# Reading a Designed Interface on a Sigma-70 Subunit

The target is an RNA polymerase sigma-70 subunit from Sphingobacterium; the chain shown may be only one domain of it. Sigma factors help bacterial RNA polymerase find its promoters. The binder is a minibinder of 86 residues.

Target sequence: MDKYKILSDSELVSLLKHGDKEAFAEIYDRYSMMIYYKINQMLRDENASKDLVQDLFTSIWEKCDLIRDNVGISSYLYVAARNRVLNYIQRGKTKSDYLTEIGKYSLQVTDETLEKIDEKDLMLLLTSEIARLPAKMREVFELSRLEDLSHREIAQRLNLNESTVKKQVQNALKILKVRLSNYNSLGILLLIFLREN

Starting binder sequence: MSALLRLFLRIFGPVLKKLDPAIYRELVRRARRLIRSLSDEQFARKLNIMVEVVAVVEFDSEEEQERFEREGRAEIQRFLDEKRRQ

Predicted complex (target, then binder):
């Protein structure tokens, strides 16, 4: 298992601040697709959206010392992405007016950005992360998720020990917790177990 | 408010209140819809799985995980036992 994939966002940011290129790559892997979708929802211009994503992650690499330890990287990324989109759209606005509004938005938008996460974006992220689980672990996890089977029922279905099934489900949840990170991971995981058929 | 929704909120409410409010509201909305479309036993199976998910994701110590699982599963079982007596 790649050691960086199980680290928290906070641990990755700490390593990034010490020049760790693999920590940067993992942050990029976790967030670049979600950030792209958010930017493109506002711009509907794939080339501009790709450019802004690249600008954003280049800025993270170059200026990671400016990321405060008490702010989640996901919240920082969403606020920074929104600000870059607004700047791109509102070319020519006075610098003073824009910076004043960004300051107010940064405090409120951090909370509201998390509140306004599109369920479709969350399901794409979750589907991608489930697909990246090791094959046997994924099989066990999907039976639990899709058929609401107990560990005993999964064990009987797959000819495994019940304790093995429990360990596989728990390990899958621990991996997904890290990859979905911060306070969104629990909510996202619960959404799939309350999915409507 | 239905008895199953009260059970859901009793077990999960304190943890769910820490979430993004939009996610919290969507979880409650889905719980309501599933309660209307599923049998009590089908919904209880989902609750038992959710108890495991919360225990693993929210708590770091094995002791806290086991306590949450035990208490949550006991609440679900008490609800089912009361329902069967009716």
């Amino acid at each position: 298992m790649d050691k960086y994939k199980i680290l928290s966002d906070s641990e990755l940011v700490s390593l990034l601040k010490h020049g760790d290129k693999e920590a940067f790559a993992e942050i990029y892997d976790r967030y670049s697709m979600m950030i792209y979708y958010k930017i493109n929802q506002m711009l509907r211009d794939e080339n501009a959206s790709k450019d802004l994503v690249q600008d954003l992650f280049t800025s993270i690499w170059e200026k990671c010392d400016l990321i405060r330890d008490n702010v989640g990287i996901s919240s920082y990324l969403y606020v920074a992405a929104r600000n870059r989109v607004l700047n791109y759209i509102q070319r020519g606005k006075t610098k003073s007016d824009y910076l004043t509004e960004i300051g107010k938005y940064s405090l409120q938008v951090t909370d509201e950005t998390l509140e306004k996460i599109d369920e479709k974006d969350l399901m794409l992220l979750l589907t991608s992360e489930i697909a990246r689980l090791p094959a046997k672990m994924r099989e066990v996890f999907e039976l639990s998720r899709l058929e609401d089977l107990s560990h005993r029922e999964i064990a009987q279905r797959l000819n495994l020990n019940e304790s093995t099934v429990k360990k596989q489900v728990q390990n899958a949840l621990k991996i997904l917790k890290v990859r979905l990170s911060n306070y969104n991971s629990l909510g996202i995981l619960l959404l799939i177990f309350l999915r409507e058929n | 408010m239905s008895a199953l929704l009260r059970l859901f909120l009793r077990i999960f409410g304190p943890v769910l209140k820490k979430l993004d409010p939009a996610i919290y509201r969507e979880l409650v909305r889905r719980a309501r819809r599933l309660i209307r479309s599923l049998s009590d036993e089908q919904f209880a199976r989902k609750l038992n799985i959710m108890v495991e998910v919360v225990a693993v994701v929210e708590f770091d110590s094995e002791e806290e995980q086991e306590r949450f699982e035990r208490e949550g599963r006991a609440e679900i079982q008490r609800f089912l036992d009361e329902k069967r007596r009716q």

The structures are computed, not measured, and each effect below rests on how a structure prediction model scores the interface.

The site combines a greasy surface with charged surroundings. Target residues Leu186, Leu190, Leu191, Phe193 and Leu194 offer hydrophobic packing, as does Leu173 on another helix. Around them lie acids (Glu119, Asp148, Glu153, Glu196) and lysines (Lys174, Lys177). The starting binder meets this surface mainly with helices 2 and 3.

Each design below carries two mutations made on the baseline, the best design so far. A design that beats the baseline replaces it, and its mutations are carried forward.

## 1. Alanine 31 to leucine, valine 56 to tryptophan

Is the variant with alanine 31 to leucine and valine 56 to tryptophan predicted to be an improvement on the baseline? On binder helix 2, Ala31 only grazes the target's Leu194. On helix 3, Val56 packs against the target's Gln170, Leu173 and Lys174.

Result: No, a large step backward is predicted, and the baseline stays. The model finds no reliable placement for this binder, so there are no new contacts to read. Tryptophan is much bulkier than valine and may not fit, though leucine 31 could also contribute.

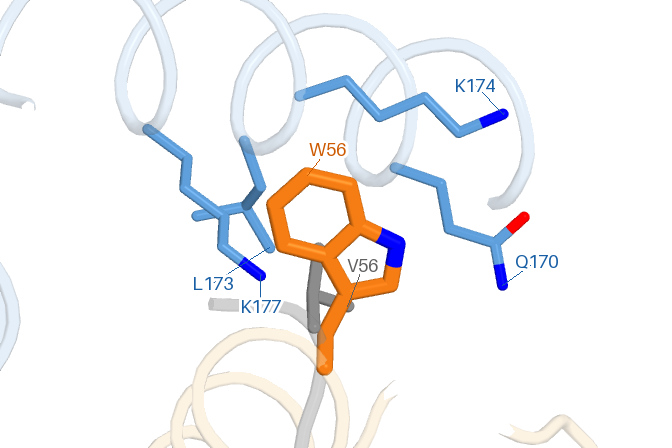
Valine 56 to tryptophan, with the old side chain in gray, the new one in orange and target residues Gln170, Leu173, Lys174 and Lys177 in blue. Each close-up shows one of several predicted models, with close polar atoms joined by dashes; the text counts only contacts that most of the models share.

## 2. Isoleucine 49 to asparagine, valine 57 to phenylalanine

Is predicted binding lost with isoleucine 49 to asparagine and valine 57 to phenylalanine? Both residues sit on helix 3. Ile49 packs on the target's Asp148 and Phe193. Val57 packs on Lys177 and Leu186, and its backbone hydrogen-bonds to Lys177.

Result: No, it is preserved at about the same level, and the baseline stays. Asn49 hydrogen-bonds to Asp148 and to the backbone of Ser144, but gives up Phe193. Phe57 packs on Leu176, Lys177, Leu186 and Leu189. Its larger greasy surface may offset what is lost at 49.

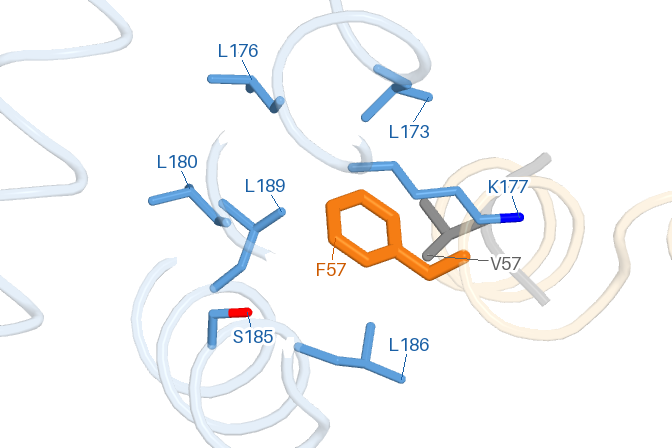
Valine 57 to phenylalanine, near target residues Leu176, Lys177, Leu186 and Leu189.

## 3. Alanine 22 to serine, leucine 27 to aspartate

What is the expected binding outcome of alanine 22 to serine with leucine 27 to aspartate, relative to the baseline? Both lie on helix 2. Ala22 packs on the target's Glu115, and Leu27 on its Leu190, Leu191 and Leu194.

Result: Likely impaired, and the baseline stays. Ser22 makes no steady contact, and Asp27 keeps only Leu194. A charged side chain is probably a poor match for a cluster of leucines, although serine 22 may share the blame.

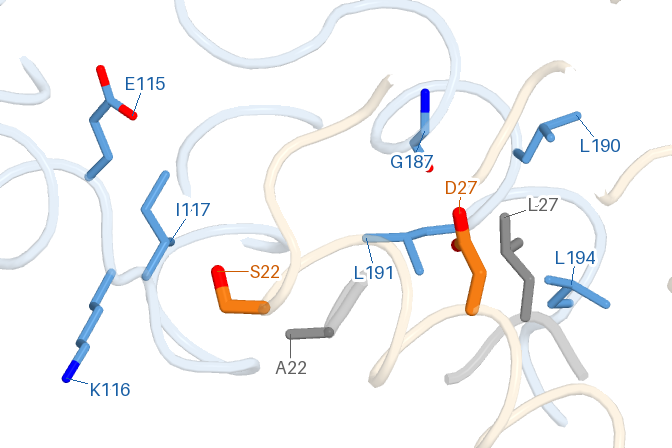
Leucine 27 to aspartate and alanine 22 to serine, near target residues Glu115, Leu190, Leu191 and Leu194.

## 4. Isoleucine 49 to asparagine, methionine 50 to leucine

Is the variant with isoleucine 49 to asparagine and methionine 50 to leucine predicted to improve on the baseline? Ile49 packs on the target's Asp148 and Phe193; its helix 3 neighbor Met50 packs on Leu190 and Leu194.

Result: No, the two are predicted to be roughly equal, and the baseline stays. Asn49 hydrogen-bonds to Asp148 and still packs on Phe193. Leu50 touches Leu190, Phe193 and Leu194. Leucine and methionine are both greasy and similar in size, which may be why little changes.

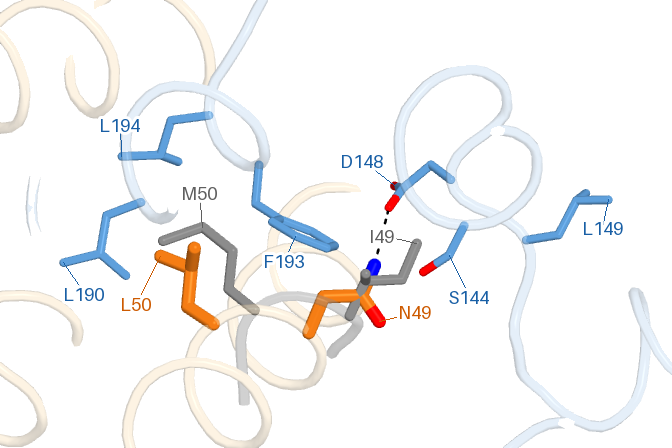
Isoleucine 49 to asparagine and methionine 50 to leucine, near target residues Ser144, Asp148, Leu190, Phe193 and Leu194.

## 5. Aspartate 20 to glutamate, valine 56 to methionine

Is predicted binding lost with aspartate 20 to glutamate and valine 56 to methionine? Asp20, in the loop before helix 2, packs on the target's Glu115. Val56 packs on Gln170, Leu173 and Lys174.

Result: Yes, binding is predicted to decline, and the baseline stays. Glu20 leaves Glu115 and only brushes Asn184, while Met56 keeps all three of valine's contacts. These contacts do not clearly explain the drop, nor show which mutation causes it.

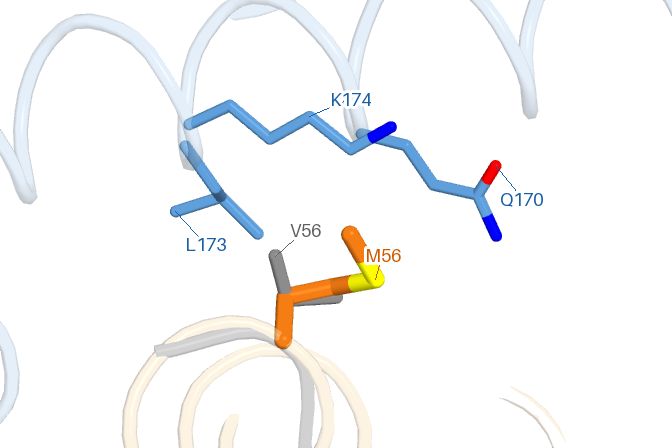
Valine 56 to methionine, near target residues Gln170, Leu173 and Lys174.

## 6. Phenylalanine 8 to methionine, leucine 16 to valine

What is the expected binding outcome of phenylalanine 8 to methionine with leucine 16 to valine, relative to the baseline? Both are on helix 1. Phe8 packs on the target's Leu194, and Leu16 makes only a faint contact with Leu190.

Result: Likely comparable, and the baseline stays. Met8 has no steady contact with the target, and Val16 touches Leu190 as faintly as leucine did. The packing at position 8 probably contributes little.

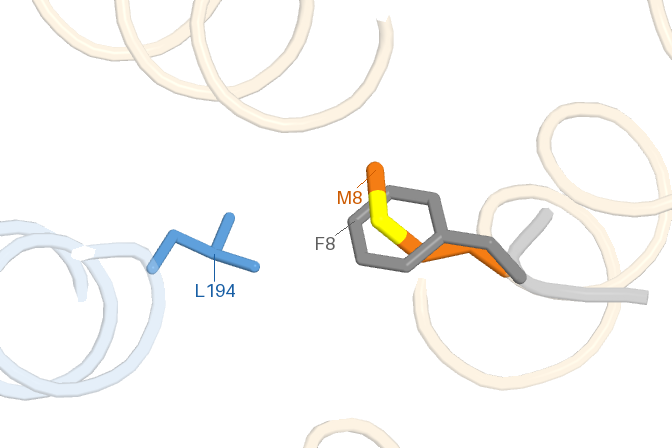
Phenylalanine 8 to methionine, near target residue Leu194.

## 7. Arginine 45 to histidine, valine 56 to glutamine

Is the variant with arginine 45 to histidine and valine 56 to glutamine predicted to be better than the baseline? On helix 3, the Arg45 side chain forms a salt bridge with the target's Glu153 and hydrogen-bonds to the backbone of Asp148. Val56 packs on Gln170, Leu173 and Lys174.

Result: No, it is predicted to be far worse, and the baseline stays. Again the binder cannot be placed with confidence. Histidine carries less positive charge than arginine and glutamine is more polar than valine, so either change could hurt.

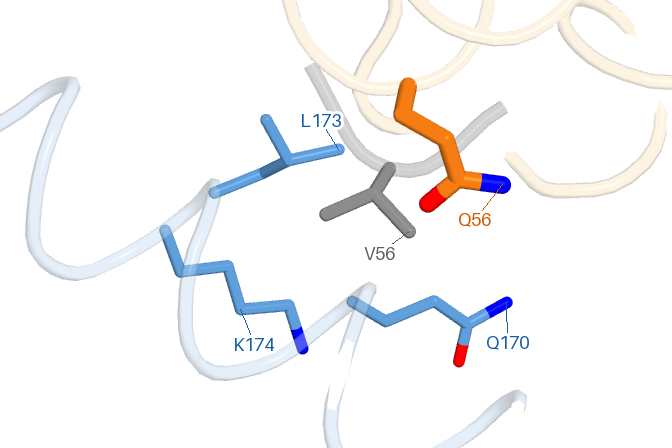
Valine 56 to glutamine, near target residues Gln170, Leu173 and Lys174.

## 8. Proline 21 to arginine, valine 53 to arginine

Is predicted binding lost with proline 21 to arginine and valine 53 to arginine? Pro21, on helix 2, has no steady contact with the target. Val53, on helix 3, packs on the target's Leu173, Leu190 and Phe193.

Result: Yes, a sharp decline is predicted, and the baseline stays. No trustworthy pose emerges. A long, charged arginine at 53 probably clashes in character with those greasy neighbors, though arginine 21 is not cleared.

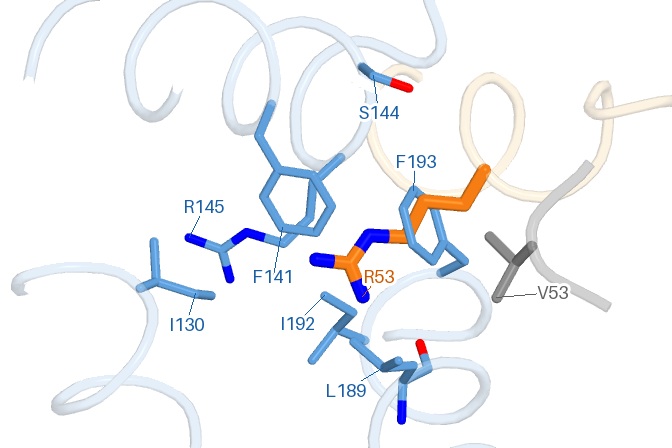
Valine 53 to arginine, with the variant laid onto the earlier design's pose, near target residues Arg145, Leu189, Ile192 and Phe193.

## 9. Lysine 17 to alanine, valine 57 to phenylalanine

What is the expected binding outcome of lysine 17 to alanine with valine 57 to phenylalanine, relative to the baseline? Lys17, on helix 1, has no steady contact. Val57 packs on the target's Lys177 and Leu186, with a backbone hydrogen bond to Lys177.

Result: Likely improved, so this design becomes the baseline. The binder shifts on the target. Ala17 now packs on Tyr37 and Lys38, and Phe57 on Leu176, Lys177, Leu186 and Leu189, keeping its backbone bond. The added greasy contact may help, but phenylalanine 57 only broke even in design 2, beside a different partner.

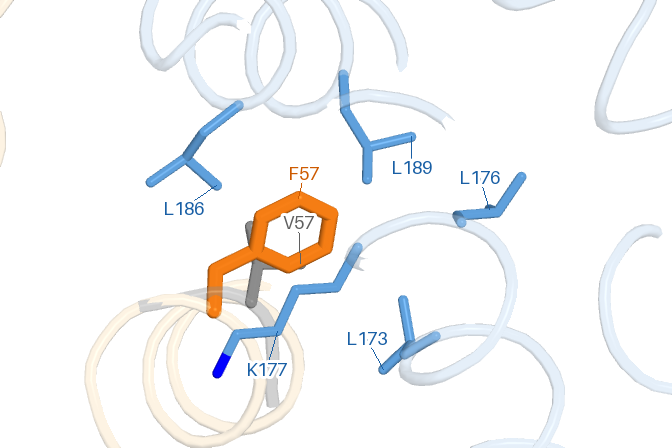
Valine 57 to phenylalanine, with the old binder laid onto the new pose, near target residues Leu176, Lys177, Leu186 and Leu189.

## 10. Leucine 27 to isoleucine, methionine 50 to leucine

Is the variant with leucine 27 to isoleucine and methionine 50 to leucine predicted to improve on the baseline? Leu27 packs on the target's Leu190, Leu191 and Leu194, and Met50 on Leu190 and Leu194.

Result: Yes, an improvement is predicted, and this design becomes the baseline. Ile27 packs on Gly187, Leu190 and Leu191; Leu50 packs on Phe193 and Leu194. Both positions stay greasy, so the gain may come from a better fit, but the pair is not separated.

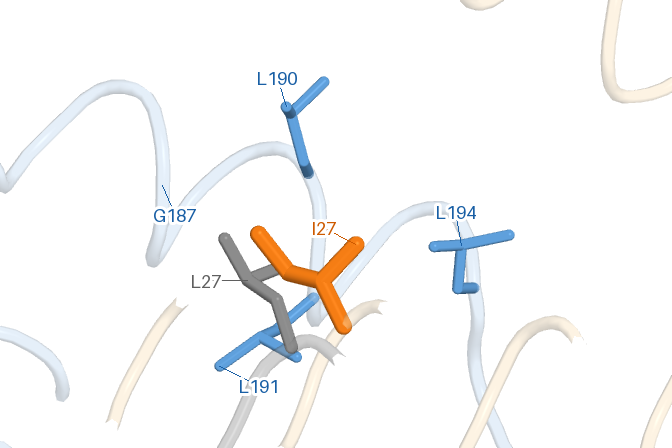
Leucine 27 to isoleucine, near target residues Gly187, Leu190, Leu191 and Leu194.

## 11. Aspartate 20 to asparagine, isoleucine 49 to asparagine

Is predicted binding lost with aspartate 20 to asparagine and isoleucine 49 to asparagine? In the current pose, Asp20 packs on the target's Ile117 and its backbone hydrogen-bonds to Asn184. Ile49 packs on Asp148 and Phe193.

Result: Yes, binding is predicted to fall steeply, and the baseline stays. Asn20 keeps Ile117 but loses the backbone bond. Asn49 swaps its packing for a hydrogen bond to the backbone of Ser144. These losses hardly explain so large a drop, since asparagine 49 came out level in designs 2 and 4.

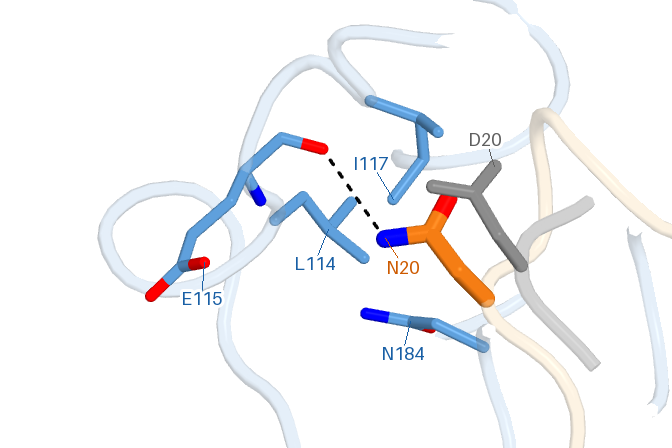
Aspartate 20 to asparagine, near target residues Glu115, Ile117 and Asn184.

## 12. Leucine 19 to phenylalanine, aspartate 20 to asparagine

What is the expected binding outcome of leucine 19 to phenylalanine with aspartate 20 to asparagine, relative to the baseline? Leu19, in the loop, packs on the target's Tyr183 and Gly187. Asp20 packs on Ile117, with its backbone bonded to Asn184.

Result: Likely impaired, and the baseline stays. Yet Phe19 adds Leu186 and Leu190 to its contacts, and Asn20 keeps both of aspartate's. The contacts do not explain the decline; they show that more touching need not mean a better prediction.

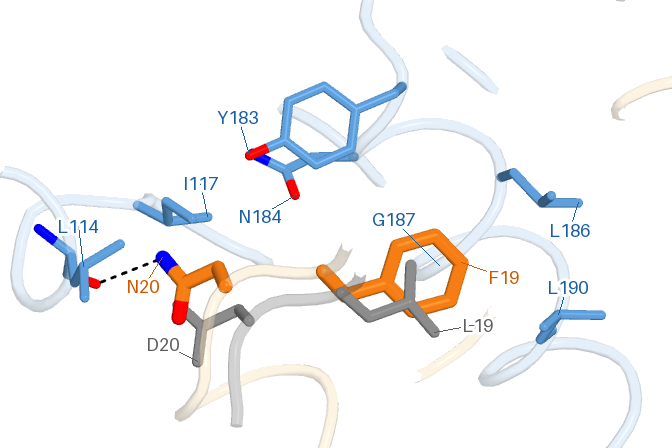
Leucine 19 to phenylalanine and aspartate 20 to asparagine, near target residues Ile117, Tyr183, Asn184, Leu186 and Leu190.

## 13. Lysine 18 to glutamate, arginine 30 to tyrosine

Is the variant with lysine 18 to glutamate and arginine 30 to tyrosine predicted to be an improvement? Lys18, on helix 1, packs on the target's Tyr183. On helix 2, the Arg30 side chain hydrogen-bonds to the backbone of Leu191 and packs on Leu191 and Leu194.

Result: No, a step backward is predicted, and the baseline stays. Glu18 finds no steady contact. Tyr30 packs on Leu191, Leu194 and Arg195 but loses the hydrogen bond, which may account for part of the decline.

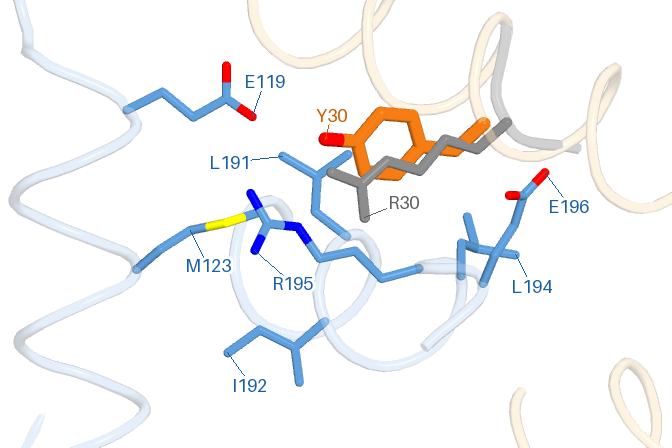
Arginine 30 to tyrosine, near target residues Glu119, Leu191, Leu194 and Arg195.

## 14. Lysine 18 to glutamate, leucine 50 to isoleucine

Is predicted binding lost with lysine 18 to glutamate and leucine 50 to isoleucine? Lys18 packs on the target's Tyr183, and Leu50 on Phe193 and Leu194.

Result: Yes, a decline is predicted, and the baseline stays. Glu18 again has no steady contact, and Ile50 gains Leu190 but loses Phe193. Glutamate 18 appears in both this design and the last, so it may be a common cause, but neither design isolates it.

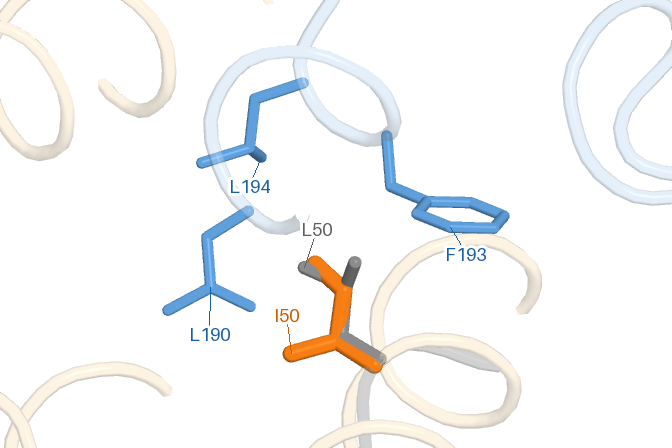
Leucine 50 to isoleucine, near target residues Leu190, Phe193 and Leu194.

## 15. Leucine 50 to methionine, valine 56 to threonine

What is the expected binding outcome of leucine 50 to methionine with valine 56 to threonine, relative to the baseline? Leu50 packs on the target's Phe193 and Leu194. Val56 packs on Leu173 and Lys174, and its backbone hydrogen-bonds to Lys177.

Result: Likely much impaired, and the baseline stays. Met50 trades Phe193 for Leu190. Thr56 keeps Leu173 and the backbone bond but loses Lys174. Threonine is close to valine in size but more polar, which may suit this spot less well; methionine 50 may also contribute.

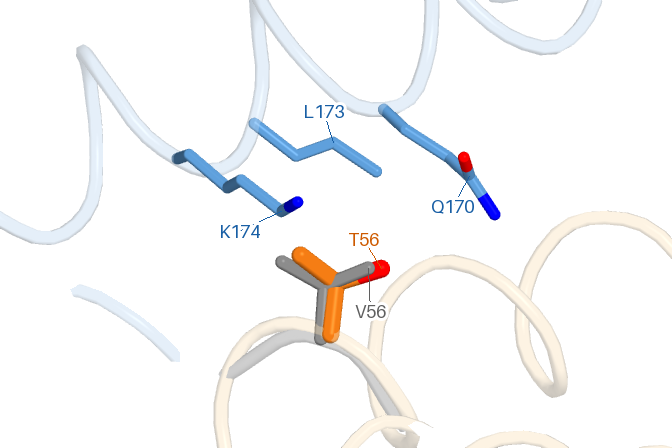
Valine 56 to threonine, near target residues Gln170, Leu173 and Lys174.

## 16. Tyrosine 24 to alanine, glutamate 26 to arginine

Is the variant with tyrosine 24 to alanine and glutamate 26 to arginine predicted to be an improvement on the baseline? Both sit on helix 2. The Tyr24 side chain hydrogen-bonds to the backbone of the target's Arg30 and packs on Tyr31 and Met34. Glu26 packs on Leu191.

Result: Yes, an improvement is predicted, and this design becomes the baseline. The pose shifts. Ala24 has no steady contact, while Arg26 keeps Leu191 and forms a salt bridge with the target's Glu119, as does the binder's Arg30. Opposite charges meeting at Glu119 probably help; alanine's share is unknown.

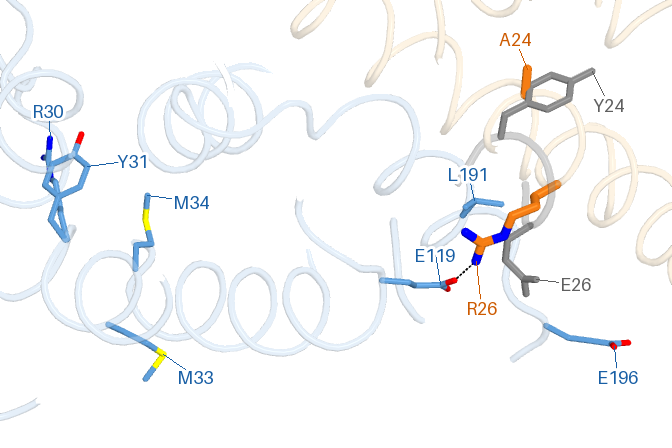
Glutamate 26 to arginine and tyrosine 24 to alanine, near target residues Arg30, Tyr31, Met34, Glu119 and Leu191.

## The final design

The best design overall is the one from design 16. It carries six mutations: lysine 17 to alanine, tyrosine 24 to alanine, glutamate 26 to arginine, leucine 27 to isoleucine, methionine 50 to leucine and valine 57 to phenylalanine. It is predicted to be far better than the start, with a confidently modelled interface.

Final binder sequence: MSALLRLFLRIFGPVLAKLDPAIARRIVRRARRLIRSLSDEQFARKLNILVEVVAVFEFDSEEEQERFEREGRAEIQRFLDEKRRQ

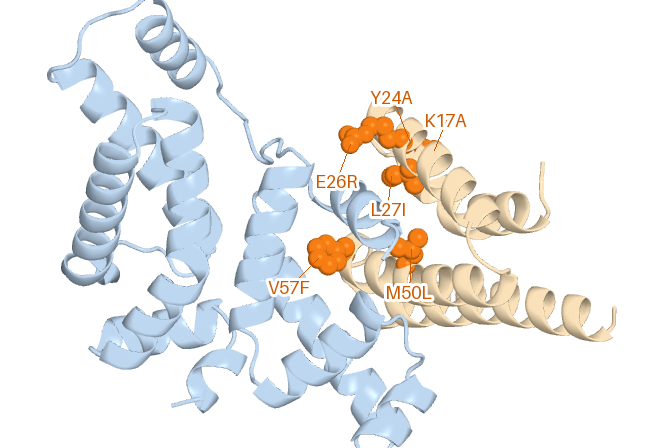
The whole final complex, with the target in pale blue, the binder in pale orange and the side chains that differ from the start as orange spheres.

## What this target wants from a binder

The predictions favor a greasy center on binder helices 2 and 3. Position 27 suits isoleucine or leucine against the target's Leu190 and Leu191, and aspartate there is best avoided. Position 50 seems to favor leucine, near Phe193 and Leu194. Position 57 has room for phenylalanine. Position 53 should probably stay valine rather than take a charge.

Position 56 gives the most consistent warning: tryptophan, methionine, glutamine and threonine all come with predicted losses, though always beside a second mutation. Valine is the safe choice.

Around that center, charges should oppose the target's. Arginines at 26 and 30 suit Glu119, and arginine 45 suits Glu153. In the final model, Lys46 pairs with Asp148, and the acids at 60 and 62 pair with Lys177 and Lys174, though none of these three was varied.

More doubtful are glutamate at 18 and changes to aspartate 20, which appear only in designs predicted to be worse, and asparagine at 49, which is level twice and then part of a steep drop.